Engineer: Which surface of the target does the binder cover?

Analyst: A patch of helices and neighbouring strands on the ribonuclease P/MRP 14 subunit from Percomorphaceae. Two helices of a 91-residue minibinder lie across it. The structures and binding effects, however believable, are computed rather than measured.

Engineer: The target sequence is: MKPADQKDESPVYQRVVLKNASPYHYMKVCLVLENESTRLSAVELKQFIITGLKSLYGEVGAALNFDVLKYDADTLTAFLRVYSRGLVKLWSSLTLLGSYQNQACAFRVLQVSPFLLALTGNSRELQ

The starting binder is: SIEELLNAYRILNAILLIPALIQEFREAKEELREAEEEDDDDEEEAEEAEEEIEEYFRIFRILRRVMKRRMGGGSFAFQELFEAAEDYFHQ

Predicted starting complex, target first:
């Protein structure tokens, strides 16, 4: 018997969160470039991905909202958030992008998940 | 070579992407079936589902065309990945 009446300050909070199960999906990606010395800022990375969306889907598709939640410019590794209905569009753009500033490149899609915590960006260096 | 490494990453992405694309395509087809069979006031919903189906098919064709060019259409990996998936989209 499920008591639906934990009516205090946290009614079936986990079930509500699952019912609102993220309208987002998250991707951990890494950009690999021919020249390993090349670096991009987070803004440049986002713009590069937008170029791919525009190339595939035109201006309407380029309006697809996604966020760069975390970015390590030394490793070119990013955590992206996108509406779930846009995941395949974003993913196809990442897959098909092959050149940055006349330099061959490819994205590695390392992880895709509807849960941010499933993307482990943690390093437990000591303990 | 660097081109071979970059192509390997592209292939790995496609291996994971194609099943997701097929799942979205399947879900859109199910939405279309439901809109046509159970509720006559869902004509707008049916139209939206048809547009999604066409979009996912277009994405698949673009992906196949670009990957064929990058991998070589005679590649065994390309043929295994895209030929099986293509049959799915034509059902």
């Amino acid at each position: 018997m499920k008591p639906a009446d934990q009516k205090d300050e946290s009614p079936v909070y986990q079930r509500v969160v699952l019912k609102n199960a993220s309208p987002y999906h998250y991707m951990k990606v890494c950009l690999v470039l021919e020249n390993e010395s090349t670096r991009l800022s987070a803004v440049e990375l986002k713009q590069f991905i937008i170029t791919g969306l525009k190339s595939l889907y035109g201006e309407v598709g380029a309006a697809l909202n996604f966020d760069v939640l975390k970015y390590d410019a030394d490793t070119l590794t990013a955590f992206l958030r996108v509406y779930s209905r846009g995941l395949v569009k974003l993913w196809s753009s990442l897959t098909l992008l092959g050149s940055y500033q006349n330099q061959a490149c490819a994205f590695r899609v390392l992880q895709v998940s509807p849960f941010l915590l499933a993307l482990t960006g943690n390093s437990r260096e000591l303990q | 070579s660097i081109e071979e490494l970059l192509n390997a990453y592209r292939i790995l992405n496609a291996i994971l992407l194609i099943p997701a694309l097929i799942q979205e395509f399947r879900e859109a087809k199910e939405e279309l079936r439901e809109a046509e069979e159970e509720d006559d006031d869902d004509e707008e919903e049916a139209e939206e589902a048809e547009e999604e189906i066409e979009e996912y098919f277009r994405i698949f064709r673009i992906l196949r065309r670009v990957m064929k060019r990058r991998m070589g259409g005679g590649s065994f990996a390309f043929q295994e990945l895209f030929e099986a998936a293509e049959d799915y989209f034509h059902q």

Swaps are always in the binder, and the residues they touch are the target's. Each trial starts from the incumbent, the best design so far. What about Tyr9Ile with Leu17Ile? Tyr9 rests on Val32 and Arg108, and Leu17 on Trp91 and Ser92.

Analyst: Predicted binding is weaker. Both keep their partners and Ile9 adds Ala106, but binder Asn13 loses its packing and hydrogen bond with Val109. The branched isoleucines may disturb the helix's seating.

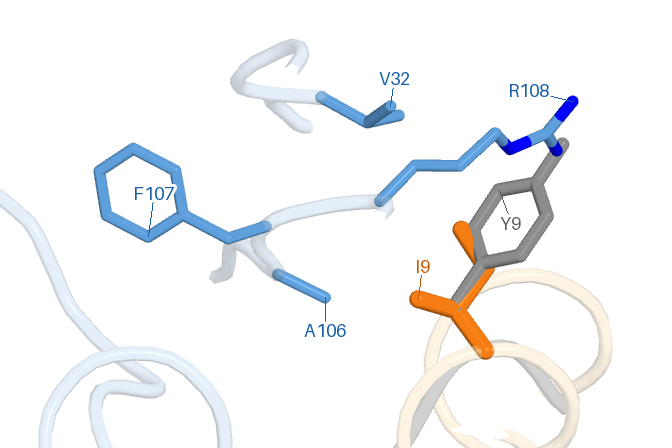
Tyr9Ile near target Val32, Ala106 and Arg108, with the old side chain gray, the new one orange and target residues blue. Dashes in these pictures mark polar contacts in a single prediction; the text counts only contacts that most of the models share.

Engineer: And Leu21Glu with Glu52Asp? Leu21 grazes Val88, and Glu52 forms a salt bridge with Arg85.

Analyst: Predicted binding is much weaker, and no reliable pose emerges. A charge beside nonpolar Val88 or a shorter reach toward Arg85 could be responsible.

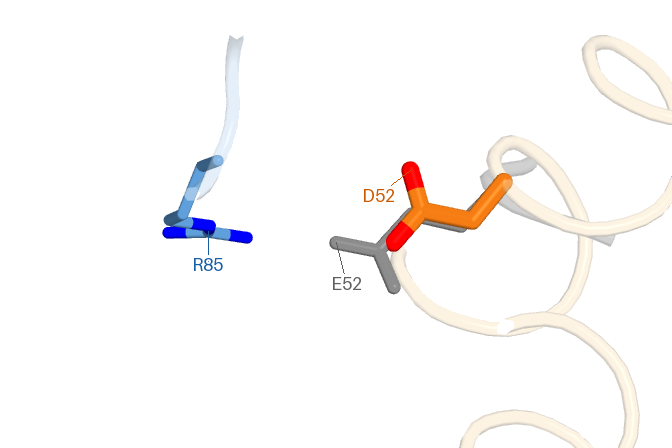
Glu52Asp near target Arg85, laid onto the incumbent's pose.

Engineer: How about Leu17Tyr, Glu52Asp and Leu63Arg? The originals touch Trp91 and Ser92, Arg85, and Leu96, respectively.

Analyst: Binding is predicted to be far weaker. The binder's placement is uncertain, though putting a charge against the target's Leu96 is a plausible cost.

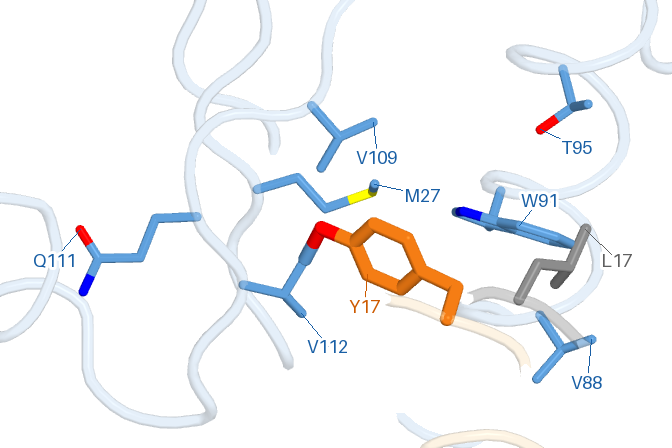
Leu17Tyr with target Val88, Trp91 and Thr95.

Engineer: Take Ile2Met, Leu17Tyr and Glu55Asp. Ile2 touches Glu34, Leu17 meets Trp91 and Ser92, and Glu55 pairs with Lys89.

Analyst: This weakens predicted binding. Met2 keeps Glu34, and Tyr17 adds packing and a backbone hydrogen bond at Val88, but Asp55 loses the salt bridge. The contacts don't single out a cause.

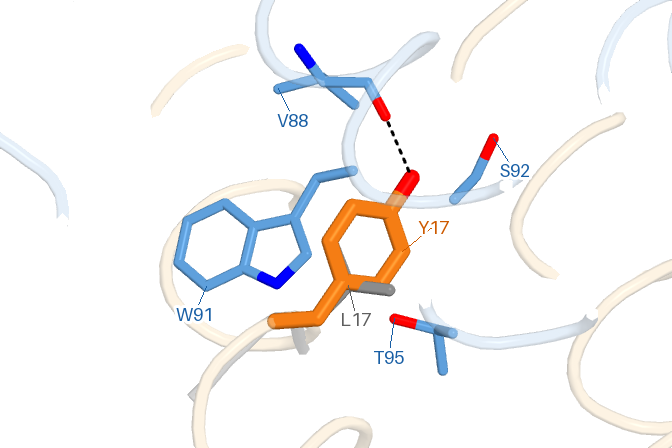
Leu17Tyr beside target Val88, Trp91 and Ser92.

Engineer: What of Leu17Ala, Ala20Gly and Ile62Ala? Leu17 and Ala20 share Trp91, while Ile62 lies against Leu56.

Analyst: Predicted binding weakens. Ala17 drops Ser92, Gly20 leaves Trp91, and Ala62 switches to Leu96. Despite gains elsewhere, binder Arg10 and Asn13 lose hydrogen bonds to Cys105 and Val109. Smaller side chains probably let the helices settle differently.

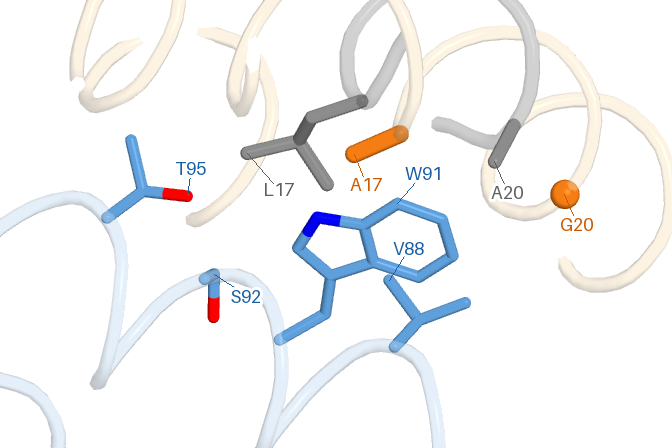
Leu17Ala and Ala20Gly near target Val88, Trp91 and Ser92.

Engineer: And Glu55Asp with Ile59Leu? Glu55 pairs with Lys89, and Ile59 touches Tyr57.

Analyst: Predicted binding is essentially unchanged, so the incumbent stays. The salt bridge goes, and Leu59 moves to Leu56 and Ser92. Either that bridge matters little or the new packing compensates.

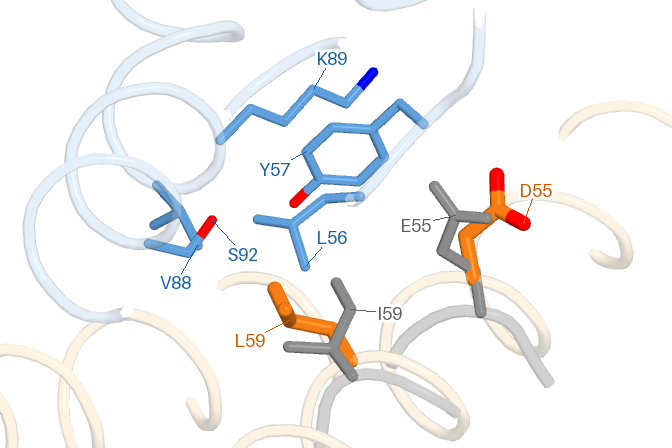
Ile59Leu and Glu55Asp with target Leu56, Tyr57, Lys89 and Ser92.

Engineer: Glu52Val and Glu55Gln replace the partners of Arg85 and Lys89. What follows?

Analyst: Weaker predicted binding. Val52 has no lasting contact, while Gln55 hydrogen-bonds to Lys89. Removing both negative charges probably costs attraction to this basic patch.

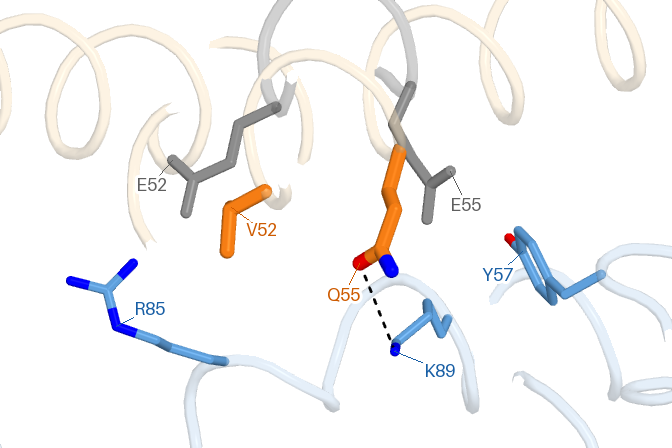
Glu55Gln and Glu52Val near target Arg85 and Lys89.

Engineer: How about Tyr9Gln and Ile59Trp? Tyr9 covers Val32 and Arg108, and Ile59 meets Tyr57.

Analyst: Predicted binding is far weaker, with no dependable pose. Lost aromatic packing or crowding by tryptophan might explain it.

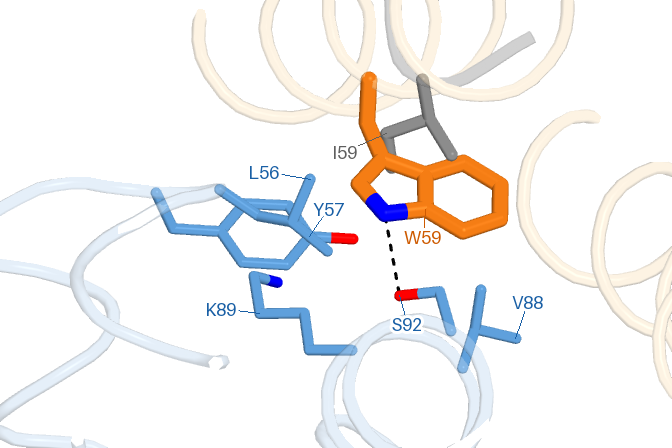
Ile59Trp among target Leu56, Tyr57 and Lys89.

Engineer: And Asn13Phe with Leu17Phe? Asn13 hydrogen-bonds to the backbone of Phe107 and Val109, and Leu17 sits on Trp91 and Ser92.

Analyst: Much weaker binding is predicted, and the complex has no trustworthy arrangement. Phenylalanine's side chain cannot make those hydrogen bonds, and two rings may overfill the space.

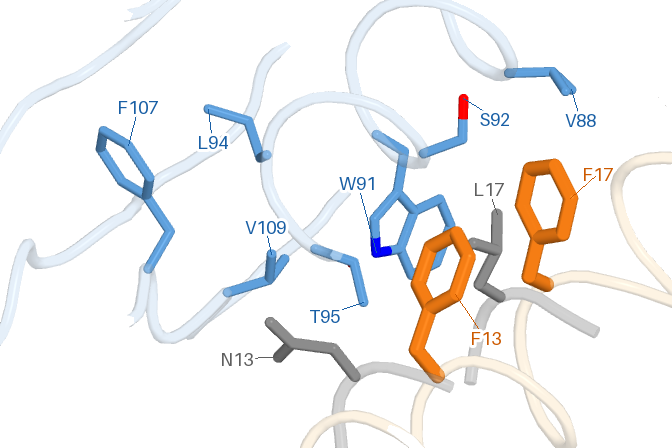
Asn13Phe and Leu17Phe with target Trp91, Phe107 and Val109.

Engineer: Consider Arg10Tyr, Ala20Ile and Arg70Ala. Arg10 and Arg70 hydrogen-bond to the backbone of Cys105 and Leu96, respectively, and Ala20 touches Trp91.

Analyst: Predicted binding comes out weaker. Tyr10 leans on Thr95, Ile20 keeps Trp91, and Ala70 falls out of contact. Both arginine bonds vanish, along with binder Asn13's bond to Val109, which together may account for it.

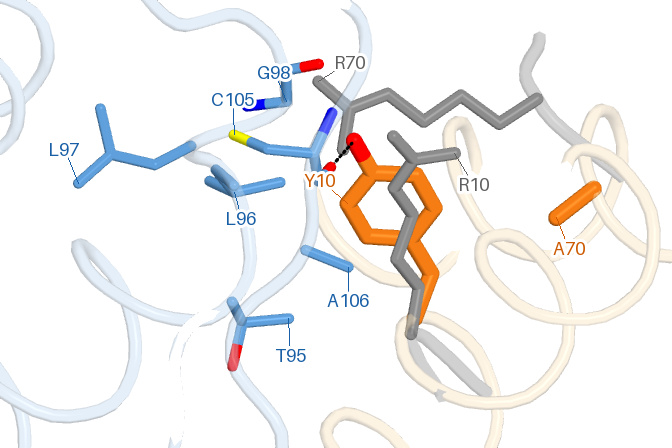
Arg10Tyr and Arg70Ala near target Thr95, Leu96 and Cys105.

Engineer: What about Leu17Ile, Ile62Tyr and Leu63Phe? The originals contact Trp91 and Ser92, Leu56, and Leu96, respectively.

Analyst: The trial gives weaker predicted binding. All three gain contacts, including a hydrogen bond from Tyr62 to Ser55, yet binder Asn13 again lets go of Val109. Added packing apparently doesn't make up for that.

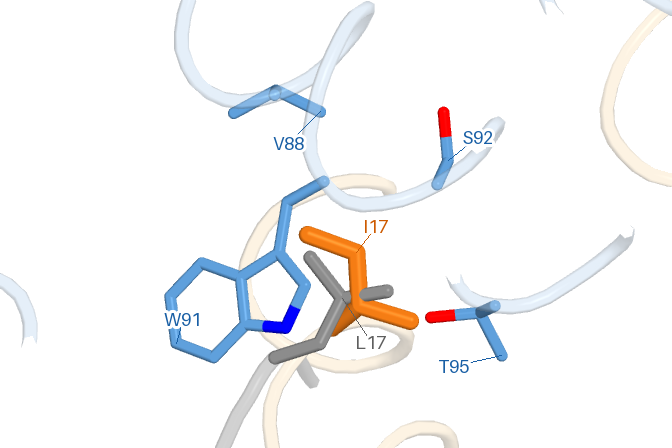
Leu17Ile beside target Val88, Trp91 and Ser92.

Engineer: And Asn13Asp, Leu16Trp and Leu17Ser? Asn13 bonds to Phe107 and Val109, and both leucines rest on Trp91.

Analyst: Predicted binding is much weaker, with no credible placement. Aspartate lacks asparagine's hydrogen-bond donor, and the other swaps may spoil the fit around the target's Trp91.

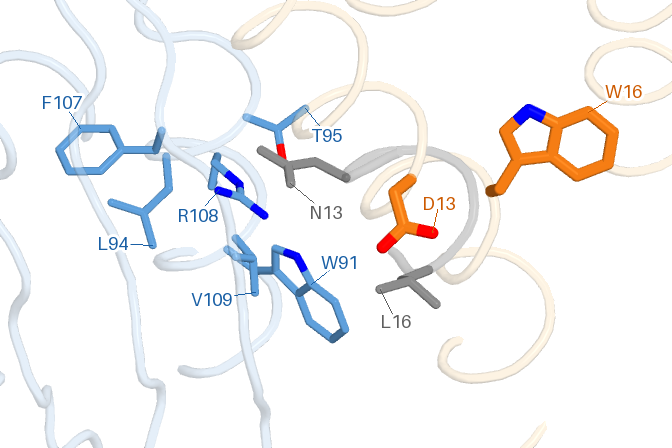
Asn13Asp and Leu16Trp laid onto the incumbent's pose, near target Trp91, Phe107 and Val109.

Engineer: Take Leu6Lys, Ala20Val and Leu63Arg. Leu6 lies on Val32, Ala104, Cys105 and Ala106, Ala20 on Trp91, and Leu63 on Leu96.

Analyst: Far weaker binding is predicted, and the pose is unresolved. Two charges facing largely nonpolar patches are a likely reason, since burying a charge strips away its water.

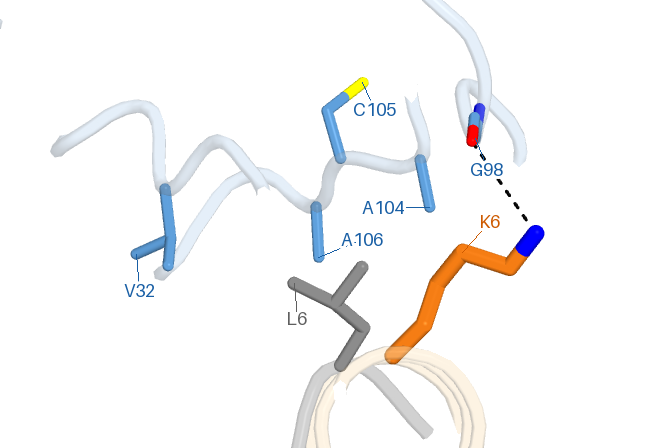
Leu6Lys with target Val32, Ala104, Cys105 and Ala106.

Engineer: How about Ile2Phe and Leu6Phe? Ile2 touches Glu34, and Leu6 covers Val32 and Ala104 through Ala106.

Analyst: Predicted binding is stronger, and this becomes the incumbent. Phe2 keeps Glu34, while Phe6 retains its partners and adds Leu33 and Glu34. Binder Tyr9, Arg10 and Leu17 also gain packing. A broad ring plausibly covers these strands better, though neither swap is tested alone.

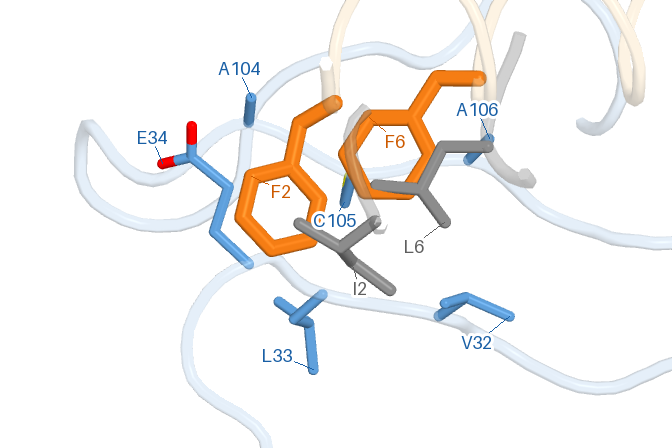
Leu6Phe and Ile2Phe near target Val32, Leu33, Glu34 and Ala106.

Engineer: What of Arg10Gln, Asp42Phe and Arg70Ala? Arg10 touches Thr95 and bonds to Cys105, Arg70 bonds to Leu96, and loop residue Asp42 has no regular partner.

Analyst: Predicted binding becomes much weaker. Gln10 bonds to Thr95's backbone, Phe42 and Ala70 hold nothing, the pose shifts, and binder Glu55 loses its bridge to Lys89. The arginines may have helped hold the alignment.

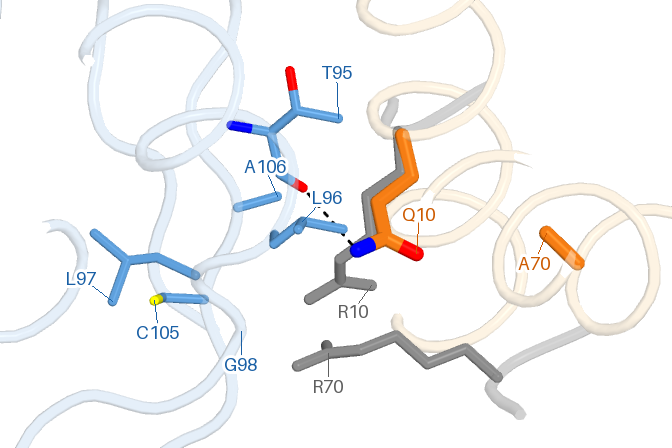
Arg10Gln and Arg70Ala with target Thr95, Leu96 and Cys105.

Engineer: And Glu3His, Arg58Asn and Arg70Phe? Only Arg70 has a consistent contact, its bond to Leu96's backbone.

Analyst: Stronger binding is predicted, so all three join the incumbent. Phe70 lies against Leu96 and Gly98, while His3 and Asn58 remain unengaged. Ring packing may outweigh the lost hydrogen bond, but the other swaps could contribute indirectly.

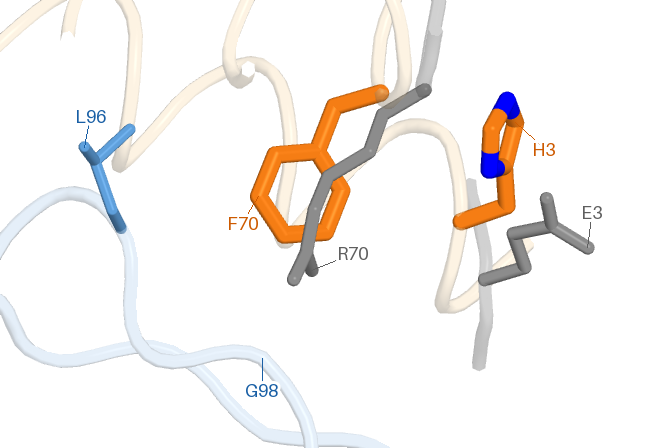
Arg70Phe and Glu3His, shown with target Leu96 and Gly98.

Engineer: Consider Arg10Ser, Ile62Val and Val66Lys. Arg10 bonds to Cys105, Ile62 meets Leu56 and Tyr57, and Val66 touches Leu96.

Analyst: Predicted binding is far weaker. Ser10 and Val62 only brush the target. Lys66 touches Leu96 and bonds to its backbone, but binder Met67 and Phe70 lose that residue. Thinner packing and the missing Cys105 bond are likely costs.

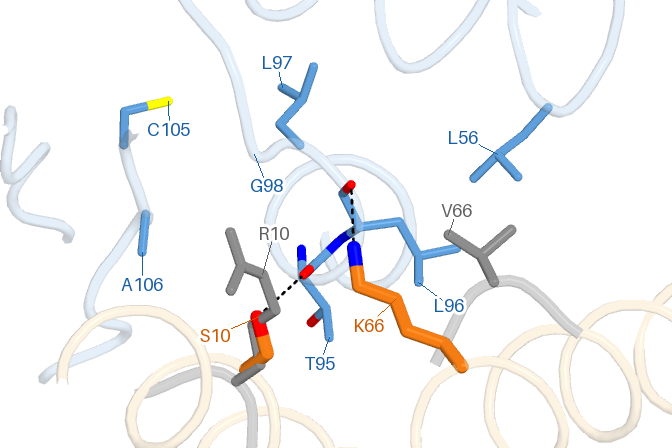
Arg10Ser and Val66Lys near target Thr95, Leu96 and Cys105.

Engineer: What about Leu16Gly and Met67Ala? Leu16 rests on Trp91, and Met67 on Leu96.

Analyst: They leave predicted binding much weaker. Gly16 hardly reaches Trp91, Ala67 disengages, and binder Phe70 loses Leu96 and Gly98. Both swaps remove nonpolar bulk, and glycine may also loosen the helix.

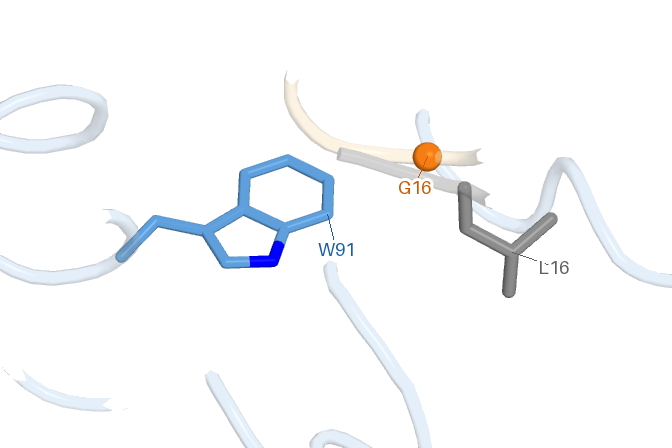
Leu16Gly beside target Trp91.

Engineer: Which design is best overall?

Analyst: The one carrying Ile2Phe, Glu3His, Leu6Phe, Arg58Asn and Arg70Phe. Its predicted binding is much stronger than the starting binder's, and its interface is modelled with confidence.

Its sequence is: SFHELFNAYRILNAILLIPALIQEFREAKEELREAEEEDDDDEEEAEEAEEEIEEYFNIFRILRRVMKRFMGGGSFAFQELFEAAEDYFHQ

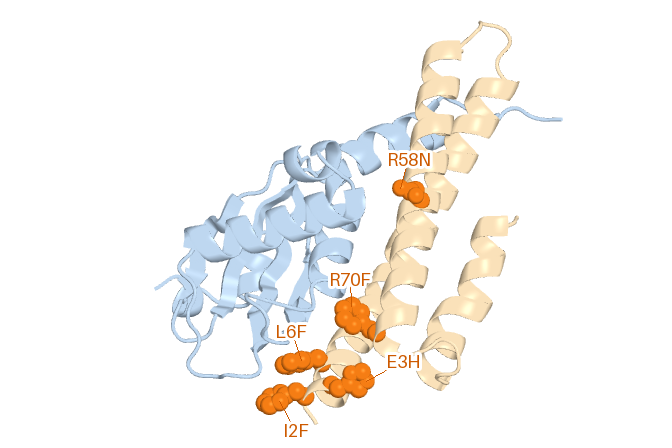
The whole final complex, with the target pale blue, the binder pale orange and side chains that differ from the start as orange spheres.

Engineer: So what does this target want from a binder?

Analyst: The predictions favor nonpolar packing around hydrogen bonds to the target's backbone, though grouped swaps make each position's role an inference. On the binder's first helix, that means phenylalanines at 2 and 6 and Tyr9 by the target's strands, Arg10 bonding to Cys105, and Asn13 bonding to Phe107 and Val109. Binder Leu16, Leu17 and small Ala20 fit around the target's Trp91.

On the second helix, they favor nonpolar Ile59 and Ile62 near target Leu56 and Tyr57, with binder Leu63, Val66, Met67 and Phe70 surrounding target Leu96. Binder Glu52 and Glu55 complement target Arg85 and Lys89, although the Lys89 bridge looks replaceable.

They disfavor charges on the nonpolar patches, trimming the side chains that cover them, replacing binder Arg10 or Leu17, and adding contacts at the expense of binder Asn13's hydrogen bonds.